User: The target is the association domain of a bacterial protein related to calcium/calmodulin-dependent protein kinase II: MNDPEIMEFLHKHMQAIRENDLEAYCSTVSEDLSLYEWWITPHRLDGVPFHEFMMSANARRGVVFGEPEGSEGKPATETRFDYANLHIQRYGDTAIASYTLLISSASPQGVSVSSHNESRVMVKLDSAWKVVHVHKSPAWNAPHMPPAGHEA

The starting minibinder has 68 residues: MTIEELIDNTPDPYLRKMMQMLLDEVRAQGGEVDEYQGRLIRMVYRQFVKPSGRVNLTEEEFIALFSQ

Backbone model:
């Protein structure tokens, strides 16, 4: 957890997402980024196009952190993110950040908080850090149960 | 073939859902595929649709199915 360089880079990357700032976001990821995004598909997705699509759609709707099916996103001016249980592992020019992402949004009814787990693998390429892999998973239920009728 | 037929005939329910999400977004923005929609449609074709061997479409033909 005590790695200021990695913390600064992680914050830059996550802040770009928070702002739907595609140019800033793309500067922090590799072209060959890989993703697990549990809410859309159980399969690995190739890269940047999925995040570009989602951030573009969220920007049009005036929201941040929106998912097409599970989360409509939160109003940009009323929403912040935080890390819980953050752990950074650094191995030279490779680092892994693992955490629960907390997304807090204020409304007249109070503050709502949603959460999910993330890990991000970062590699220093040509003197610049890049995120090369993101894995997201639910944080609200364990054990996860297969759908009814699913066979092991 | 129509995009609806292609989606309905895709065995993977998660791939069907992703293609439907893309189609809904294209239609909500006026029926023309924009740059970001196009990049995601190309990724879906290259990663999932072409390797499946179930369709005989070029990438450009696949993208064109999403337009009105």
């Amino acid at each position: 957890m005590n790695d200021p360089e990695i913390m600064e880079f992680l914050h830059k990357h996550m802040q770009a997402i928070r702002e739907n700032d595609l140019e800033a976001y793309c500067s922090t990821v590799s072209e060959d980024l890989s993703l697990y995004e549990w809410w859309i598909t159980p399969h690995r997705l190739d890269g940047v196009p999925f995040h570009e699509f989602m951030m573009s759609a969220n920007a049009r709707r005036g929201v941040v952190f929106g998912e097409p099916e599970g989360s409509e996103g939160k109003p940009a001016t009323e929403t912040r993110f935080d890390y819980a249980n953050l752990h950074i592992q650094r191995y030279g020019d490779t680092a892994i950040a693992s955490y629960t992402l907390l997304i807090s949004s204020a409304s007249p009814q109070g503050v709502s908080v949603s959460s999910h787990n993330e890990s991000r693998v970062m590699v220093k390429l040509d003197s610049a850090w890049k995120v090369v892999h993101v894995h997201k998973s639910p944080a609200w239920n364990a054990p996860h149960m297969p759908p009814a009728g699913h066979e092991a | 073939m129509t995009i609806e037929e292609l989606i309905d005939n895709t065995p993977d329910p998660y791939l069907r859902k992703m293609m439907q999400m893309l189609l809904d977004e294209v239609r909500a923005q006026g029926g023309e595929v924009d740059e970001y929609q196009g990049r995601l449609i190309r990724m879906v074709y290259r990663q999932f649709v072409k390797p499946s061997g179930r369709v005989n479409l070029t990438e450009e033909e696949f993208i064109a199915l999403f337009s009105q």

Where do they meet?

Advisor: Binder helices 2 and 3 and the loop between them cover a target loop, W39 to D46, and a helical stretch, P49 to R61. The target offers nonpolar surface around I40 and F53, and charges at E52, R60 and R61. All structures and binding changes here are computed, with no confirmation by measurement.

User: The first round changes binder Q to F at position 29. Q29 lies against target R60 and hydrogen-bonds to it. Is this predicted to strengthen or weaken binding?

Advisor: It is predicted to strengthen it greatly, making this the current lead. F29 rests against target R60 and R61, while binder E25 switches its salt bridge from R60 to R61. An aromatic ring may suit the flat arginine groups, at least in this sequence context.

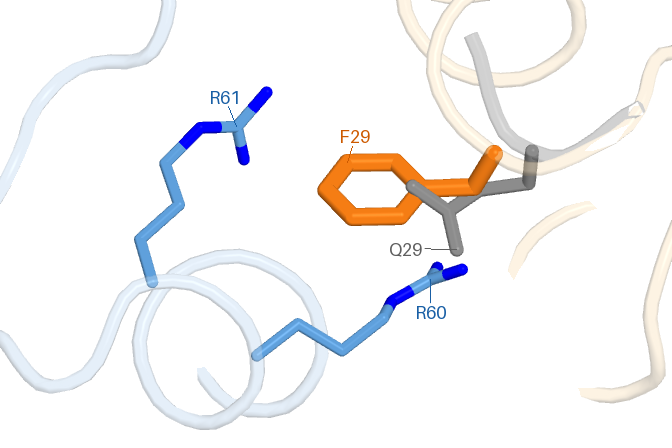
Q to F at position 29 beside target R60 and R61, with the old side chain gray, the new one orange and target residues blue. Each close-up shows one of several predicted models, with close polar atoms joined by dashes; some don't hold up in repeat predictions, and the text doesn't count them.

User: Next come K to W at position 17 and R to I at position 39. K17 touches target I40; R39 touches target P49 and salt-bridges to E52. How well does this variant bind?

Advisor: Probably far less well, so the lead stays. No reliable bound arrangement emerges. Losing the salt bridge may matter, but the mutations cannot be judged separately.

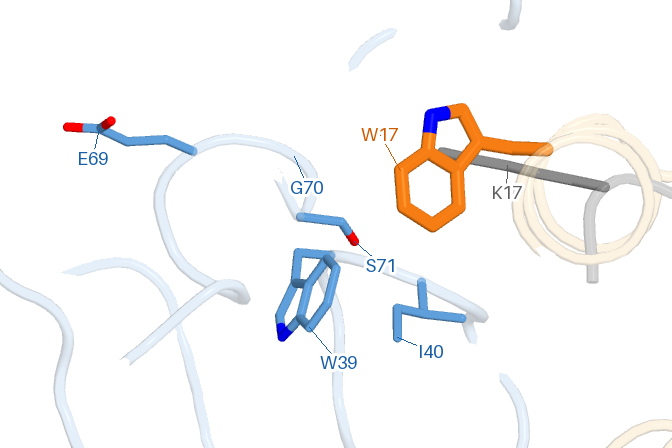
K to W at position 17, near target W39, I40 and E69.

User: Does F to N at position 29, replacing the ring against target R60 and R61, enhance affinity?

Advisor: No, predicted affinity is diminished, and F29 stays. N29 only grazes target R60, perhaps because it is short and has no charge to attract arginine.

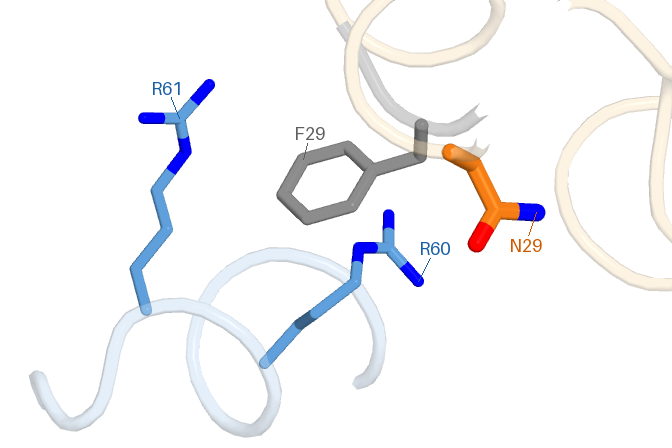
F to N at position 29, beside target R60 and R61.

User: Binder Q37 rests on target F53. Does Q to L at position 37 weaken the interaction?

Advisor: Yes, the modelled interaction weakens sharply, so Q37 stays. L37 still touches target F53, but binder M21 and L22 lose that ring, and binder D12 loses its hydrogen bond to target H43. Leucine's branched shape may disturb the surrounding fit.

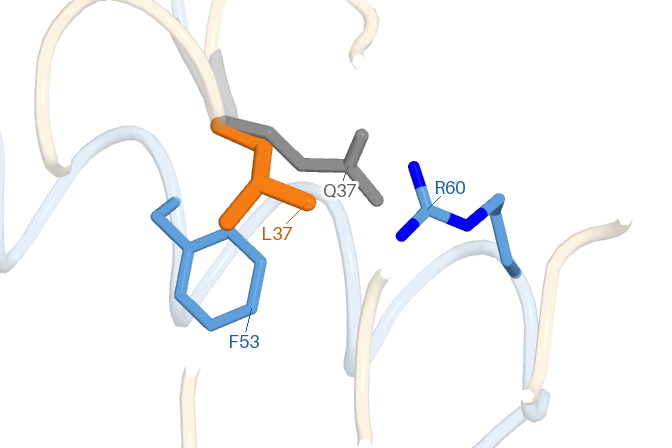
Q to L at position 37, with target F53 and R60.

User: Binder E25 touches target F53 and salt-bridges to R61. Is E to F at position 25 a gain-of-affinity mutation?

Advisor: No, it greatly reduces predicted affinity and is dropped. F25 contacts target F53, A57 and R61, but cannot form a salt bridge, and binder Y14 and K17 lose contacts with the target loop. Charge pairing seems more valuable here than added bulk.

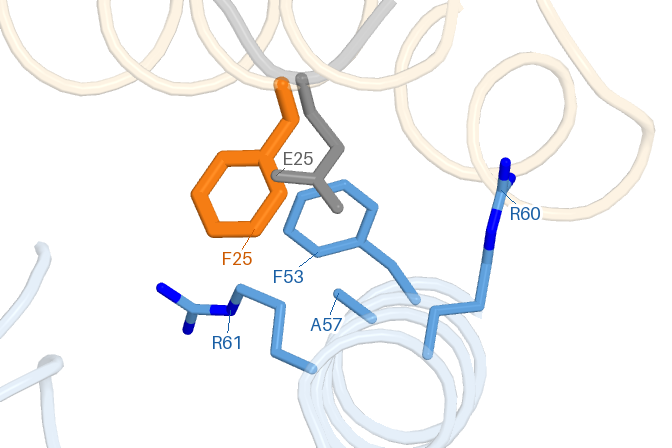
E to F at position 25, among target F53, A57, R60 and R61.

User: Binder D34 and R39 pair with target R60 and E52, respectively. Would D to Y at position 34 with R to H at position 39 compromise the hold?

Advisor: Yes, severely in the prediction, which gives no dependable placement for the binder. Neither is kept. Removing those salt bridges is a plausible cause, though each mutation's share is unknown.

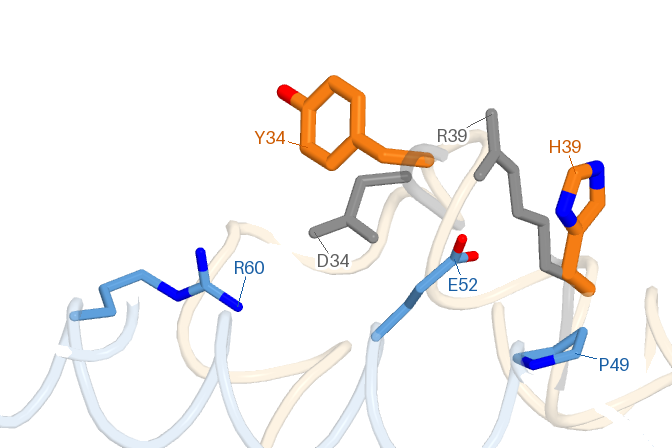
D to Y at position 34 and R to H at position 39, with target P49, E52 and R60.

User: Binder Y14 touches target T41 and P42, and M18 touches target I40, T41 and L45. Do Y to I at position 14 and M to Y at position 18 strengthen or weaken binding?

Advisor: They are predicted to weaken it greatly, and the lead stands. The bound geometry is too uncertain for contacts to explain why.

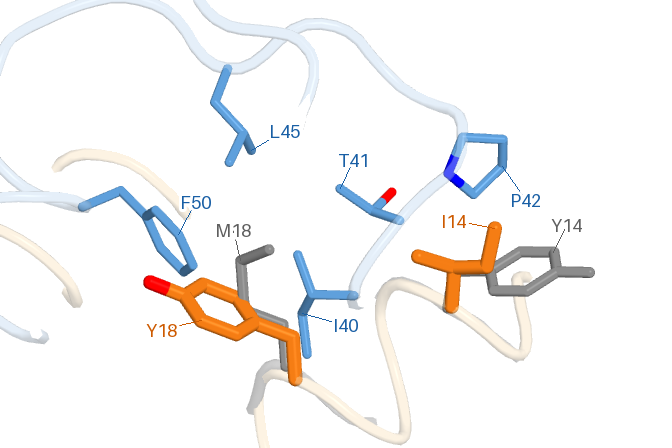
Y to I at position 14 and M to Y at position 18, overlaid on the earlier design's pose near target I40, T41, P42 and L45.

User: Binder Y36 lies against target L22, E52 and S56. After Y to I at position 36, how well does it bind?

Advisor: Probably better than before, and this becomes the current lead. I36 keeps target E52 and S56 and trades L22 for F53, while binder E25 regains its salt bridge to target R60. A compact nonpolar side chain may seat helix 3 better.

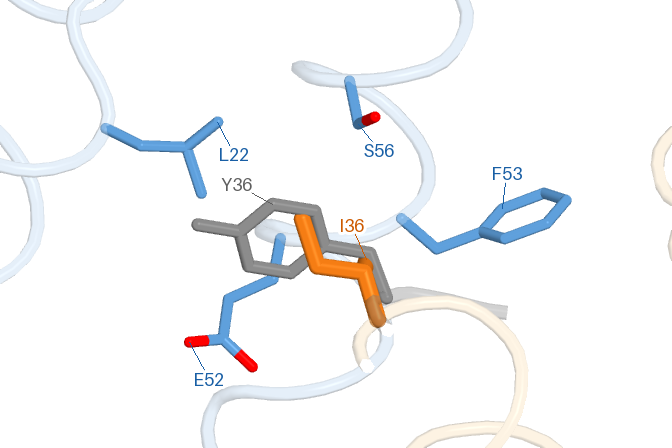
Y to I at position 36, with target L22, E52, F53 and S56.

User: Binder L40 sits against target P49, F50 and F53. Does L to F at position 40 enhance affinity?

Advisor: No, predicted affinity is comparable, so the lead is unchanged. F40 meets the same residues. Any benefit of its size may be offset by contacts lost elsewhere, including binder M18 with target L45.

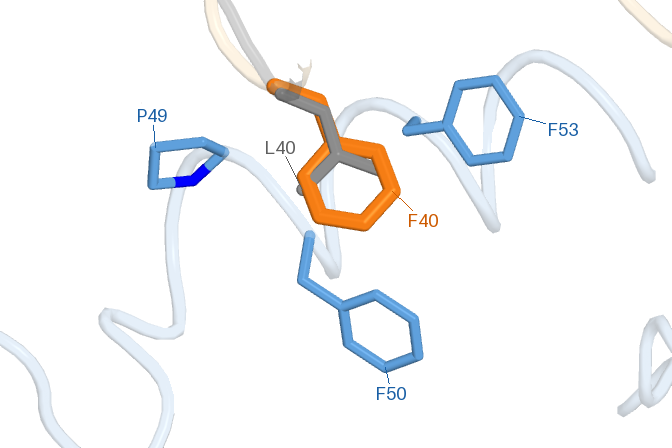
L to F at position 40, beside target P49, F50 and F53.

User: Binder L22 also touches target F53. Does L to I at position 22, together with L to F at position 40, weaken the interaction?

Advisor: No, the modelled interaction tightens, and both enter the current lead. I22 touches target F53, and F40 touches target P49, F50 and F53. Since F40 alone is neutral, I22 appears to help, either itself or jointly with F40. Their partners are unchanged, so the contacts leave the gain unexplained.

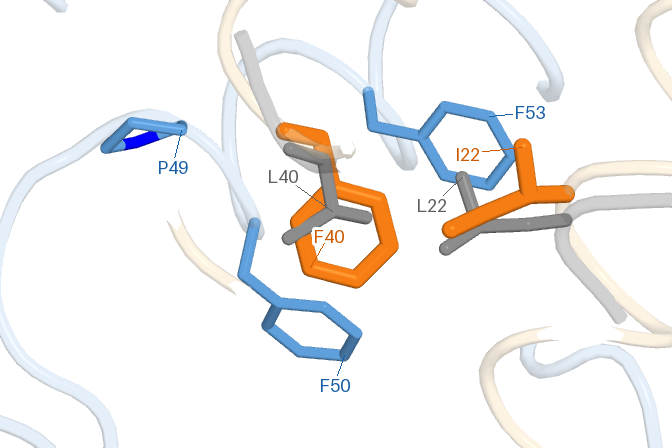
L to I at position 22 and L to F at position 40, with target P49, F50 and F53.

User: Binder F29 still lies on target R60 and R61. Does F to D at position 29 gain affinity?

Advisor: No, computed affinity is about unchanged, and F29 stays. D29 forms a salt bridge with target R60 while binder D34 loses its own, suggesting an even trade.

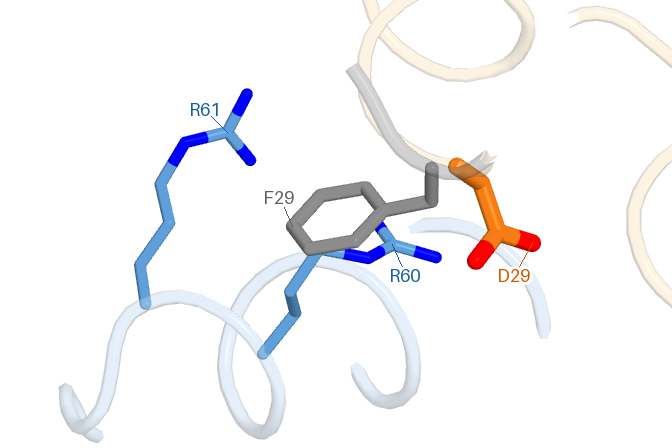
F to D at position 29, beside target R60 and R61.

User: Binder M18 now touches target I40. Would M to I at position 18 compromise the hold?

Advisor: Unlikely; the predicted hold stays about the same, and M18 remains. I18 touches target I40 and T41, so another aliphatic side chain seems adequate.

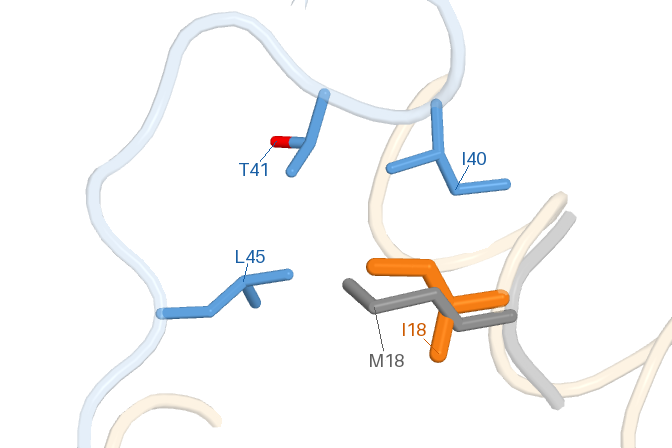
M to I at position 18, with target I40, T41 and L45.

User: This round combines F to Q at position 29, by target R60 and R61, with R to K at position 54, a loop position without steady target contact. Stronger or weaker?

Advisor: Neither; predicted binding stays about the same, as does the lead. Q29 touches target R60, K54 has no lasting partner, and binder D34 loses its salt bridge. The ring's earlier advantage may depend on the surrounding sequence.

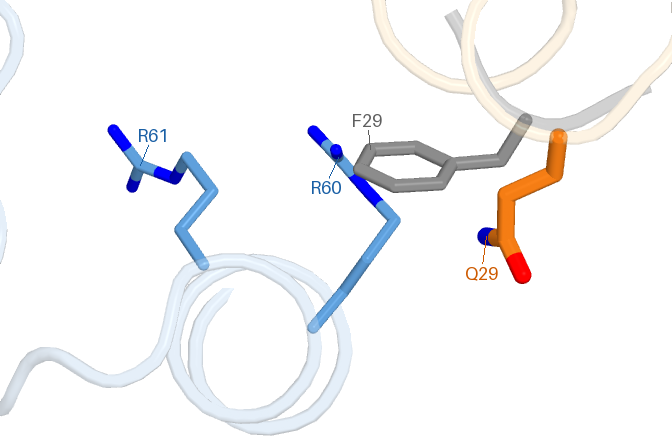
F to Q at position 29, beside target R60 and R61.

User: Binder K17 touches target I40 and hydrogen-bonds to the W39 backbone. After K to D at position 17, how well does it bind?

Advisor: Probably about as well as before, so K17 stays. D17 makes no persistent contact, while binder M18 shifts from target I40 to T41 and L45. The lysine's contacts appear dispensable.

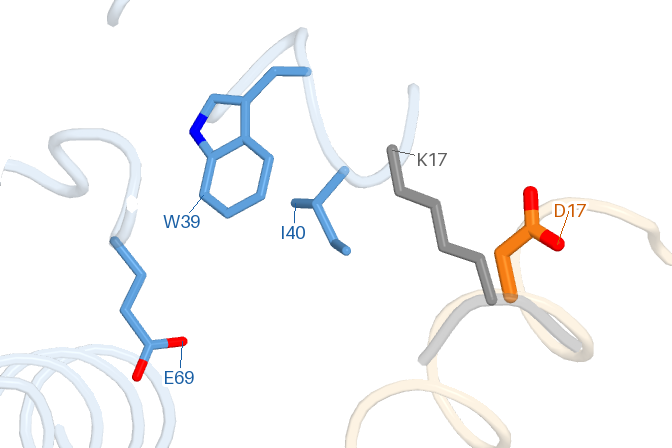
K to D at position 17, near target W39, I40 and E69.

User: Binder Y14 rests on target T41 and P42, and K17 on target W39 and I40. Do Y to L at position 14 and K to Y at position 17 enhance affinity?

Advisor: No, predicted affinity falls, and neither is kept. Y17 contacts target W39 and I40, but L14 merely brushes that loop, and binder Q47 loses hydrogen bonds to target R44 and D46. Together they may loosen the fit along the loop.

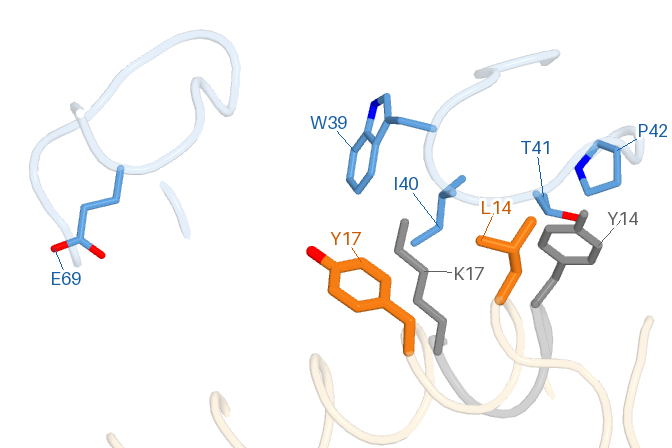
Y to L at position 14 and K to Y at position 17, with target W39, I40, T41 and P42.

User: Binder I36 now touches target E52 and S56. Does I to N at position 36 weaken the interaction?

Advisor: Yes, it is predicted to, so I36 stays. N36 only skims target L22, E52 and S56, suggesting that a small polar group fills this space poorly.

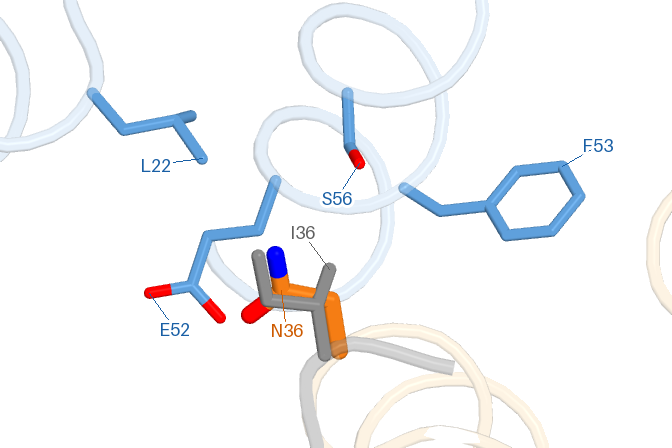
I to N at position 36, with target L22, E52, F53 and S56.

User: Take Y to K at position 14 and F to Q at position 29, replacing the rings on target T41 and P42 and on R60 and R61. Does affinity improve?

Advisor: No, predicted affinity is essentially unchanged, and the lead stands. K14 touches target I40 and T41 and hydrogen-bonds to the W39 backbone, while Q29 touches target R60. The new loop contacts may offset salt bridges lost by binder E25 and D34.

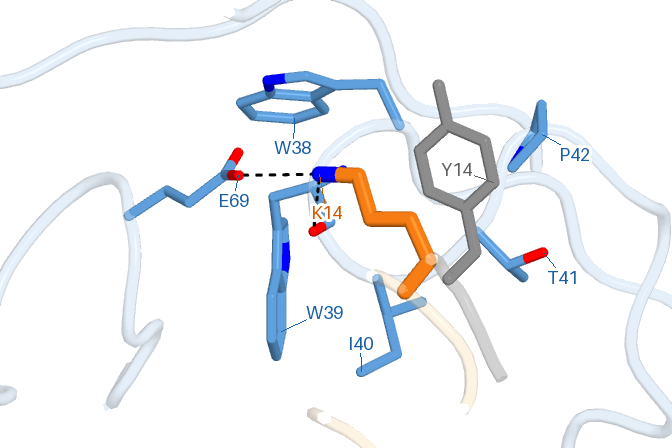
Y to K at position 14, near target W39, I40, T41 and P42.

User: Which design ranks best overall?

Advisor: The lead carrying I22, F29, I36 and F40. It has a confidently modelled interface and is predicted to bind far better than the start: MTIEELIDNTPDPYLRKMMQMILDEVRAFGGEVDEIQGRFIRMVYRQFVKPSGRVNLTEEEFIALFSQ

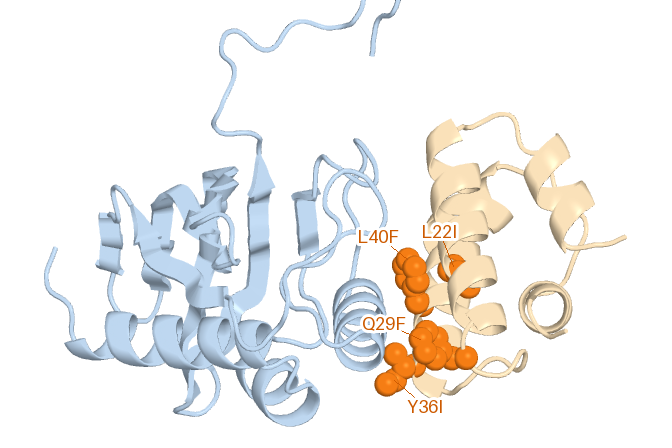
The whole final complex, with the target pale blue, the binder pale orange and side chains that differ from the start as orange spheres.

User: What does this target want from a binder?

Advisor: The predictions favor close packing around target F53, supplied by binder M21, I22, Q37 and F40, with compact, nonpolar I36 alongside. They also favor complementary charges: binder E25 and D34 facing the target's arginines, and binder R39 facing target E52. At binder position 29, phenylalanine does well, and aspartate matches it in the final context.

Along the target loop, binder Y14, M43 and F48 provide packing and Q47 provides hydrogen bonds, though none is tested alone. Binder position 17 tolerates aspartate, and position 18 isoleucine.

The predictions argue against giving the binder phenylalanine at 25, leucine at 37, or asparagine at 29 or 36. They also disfavor the paired mutations that remove R39, and those combining an aliphatic residue at 14 with tyrosine at 17 or 18.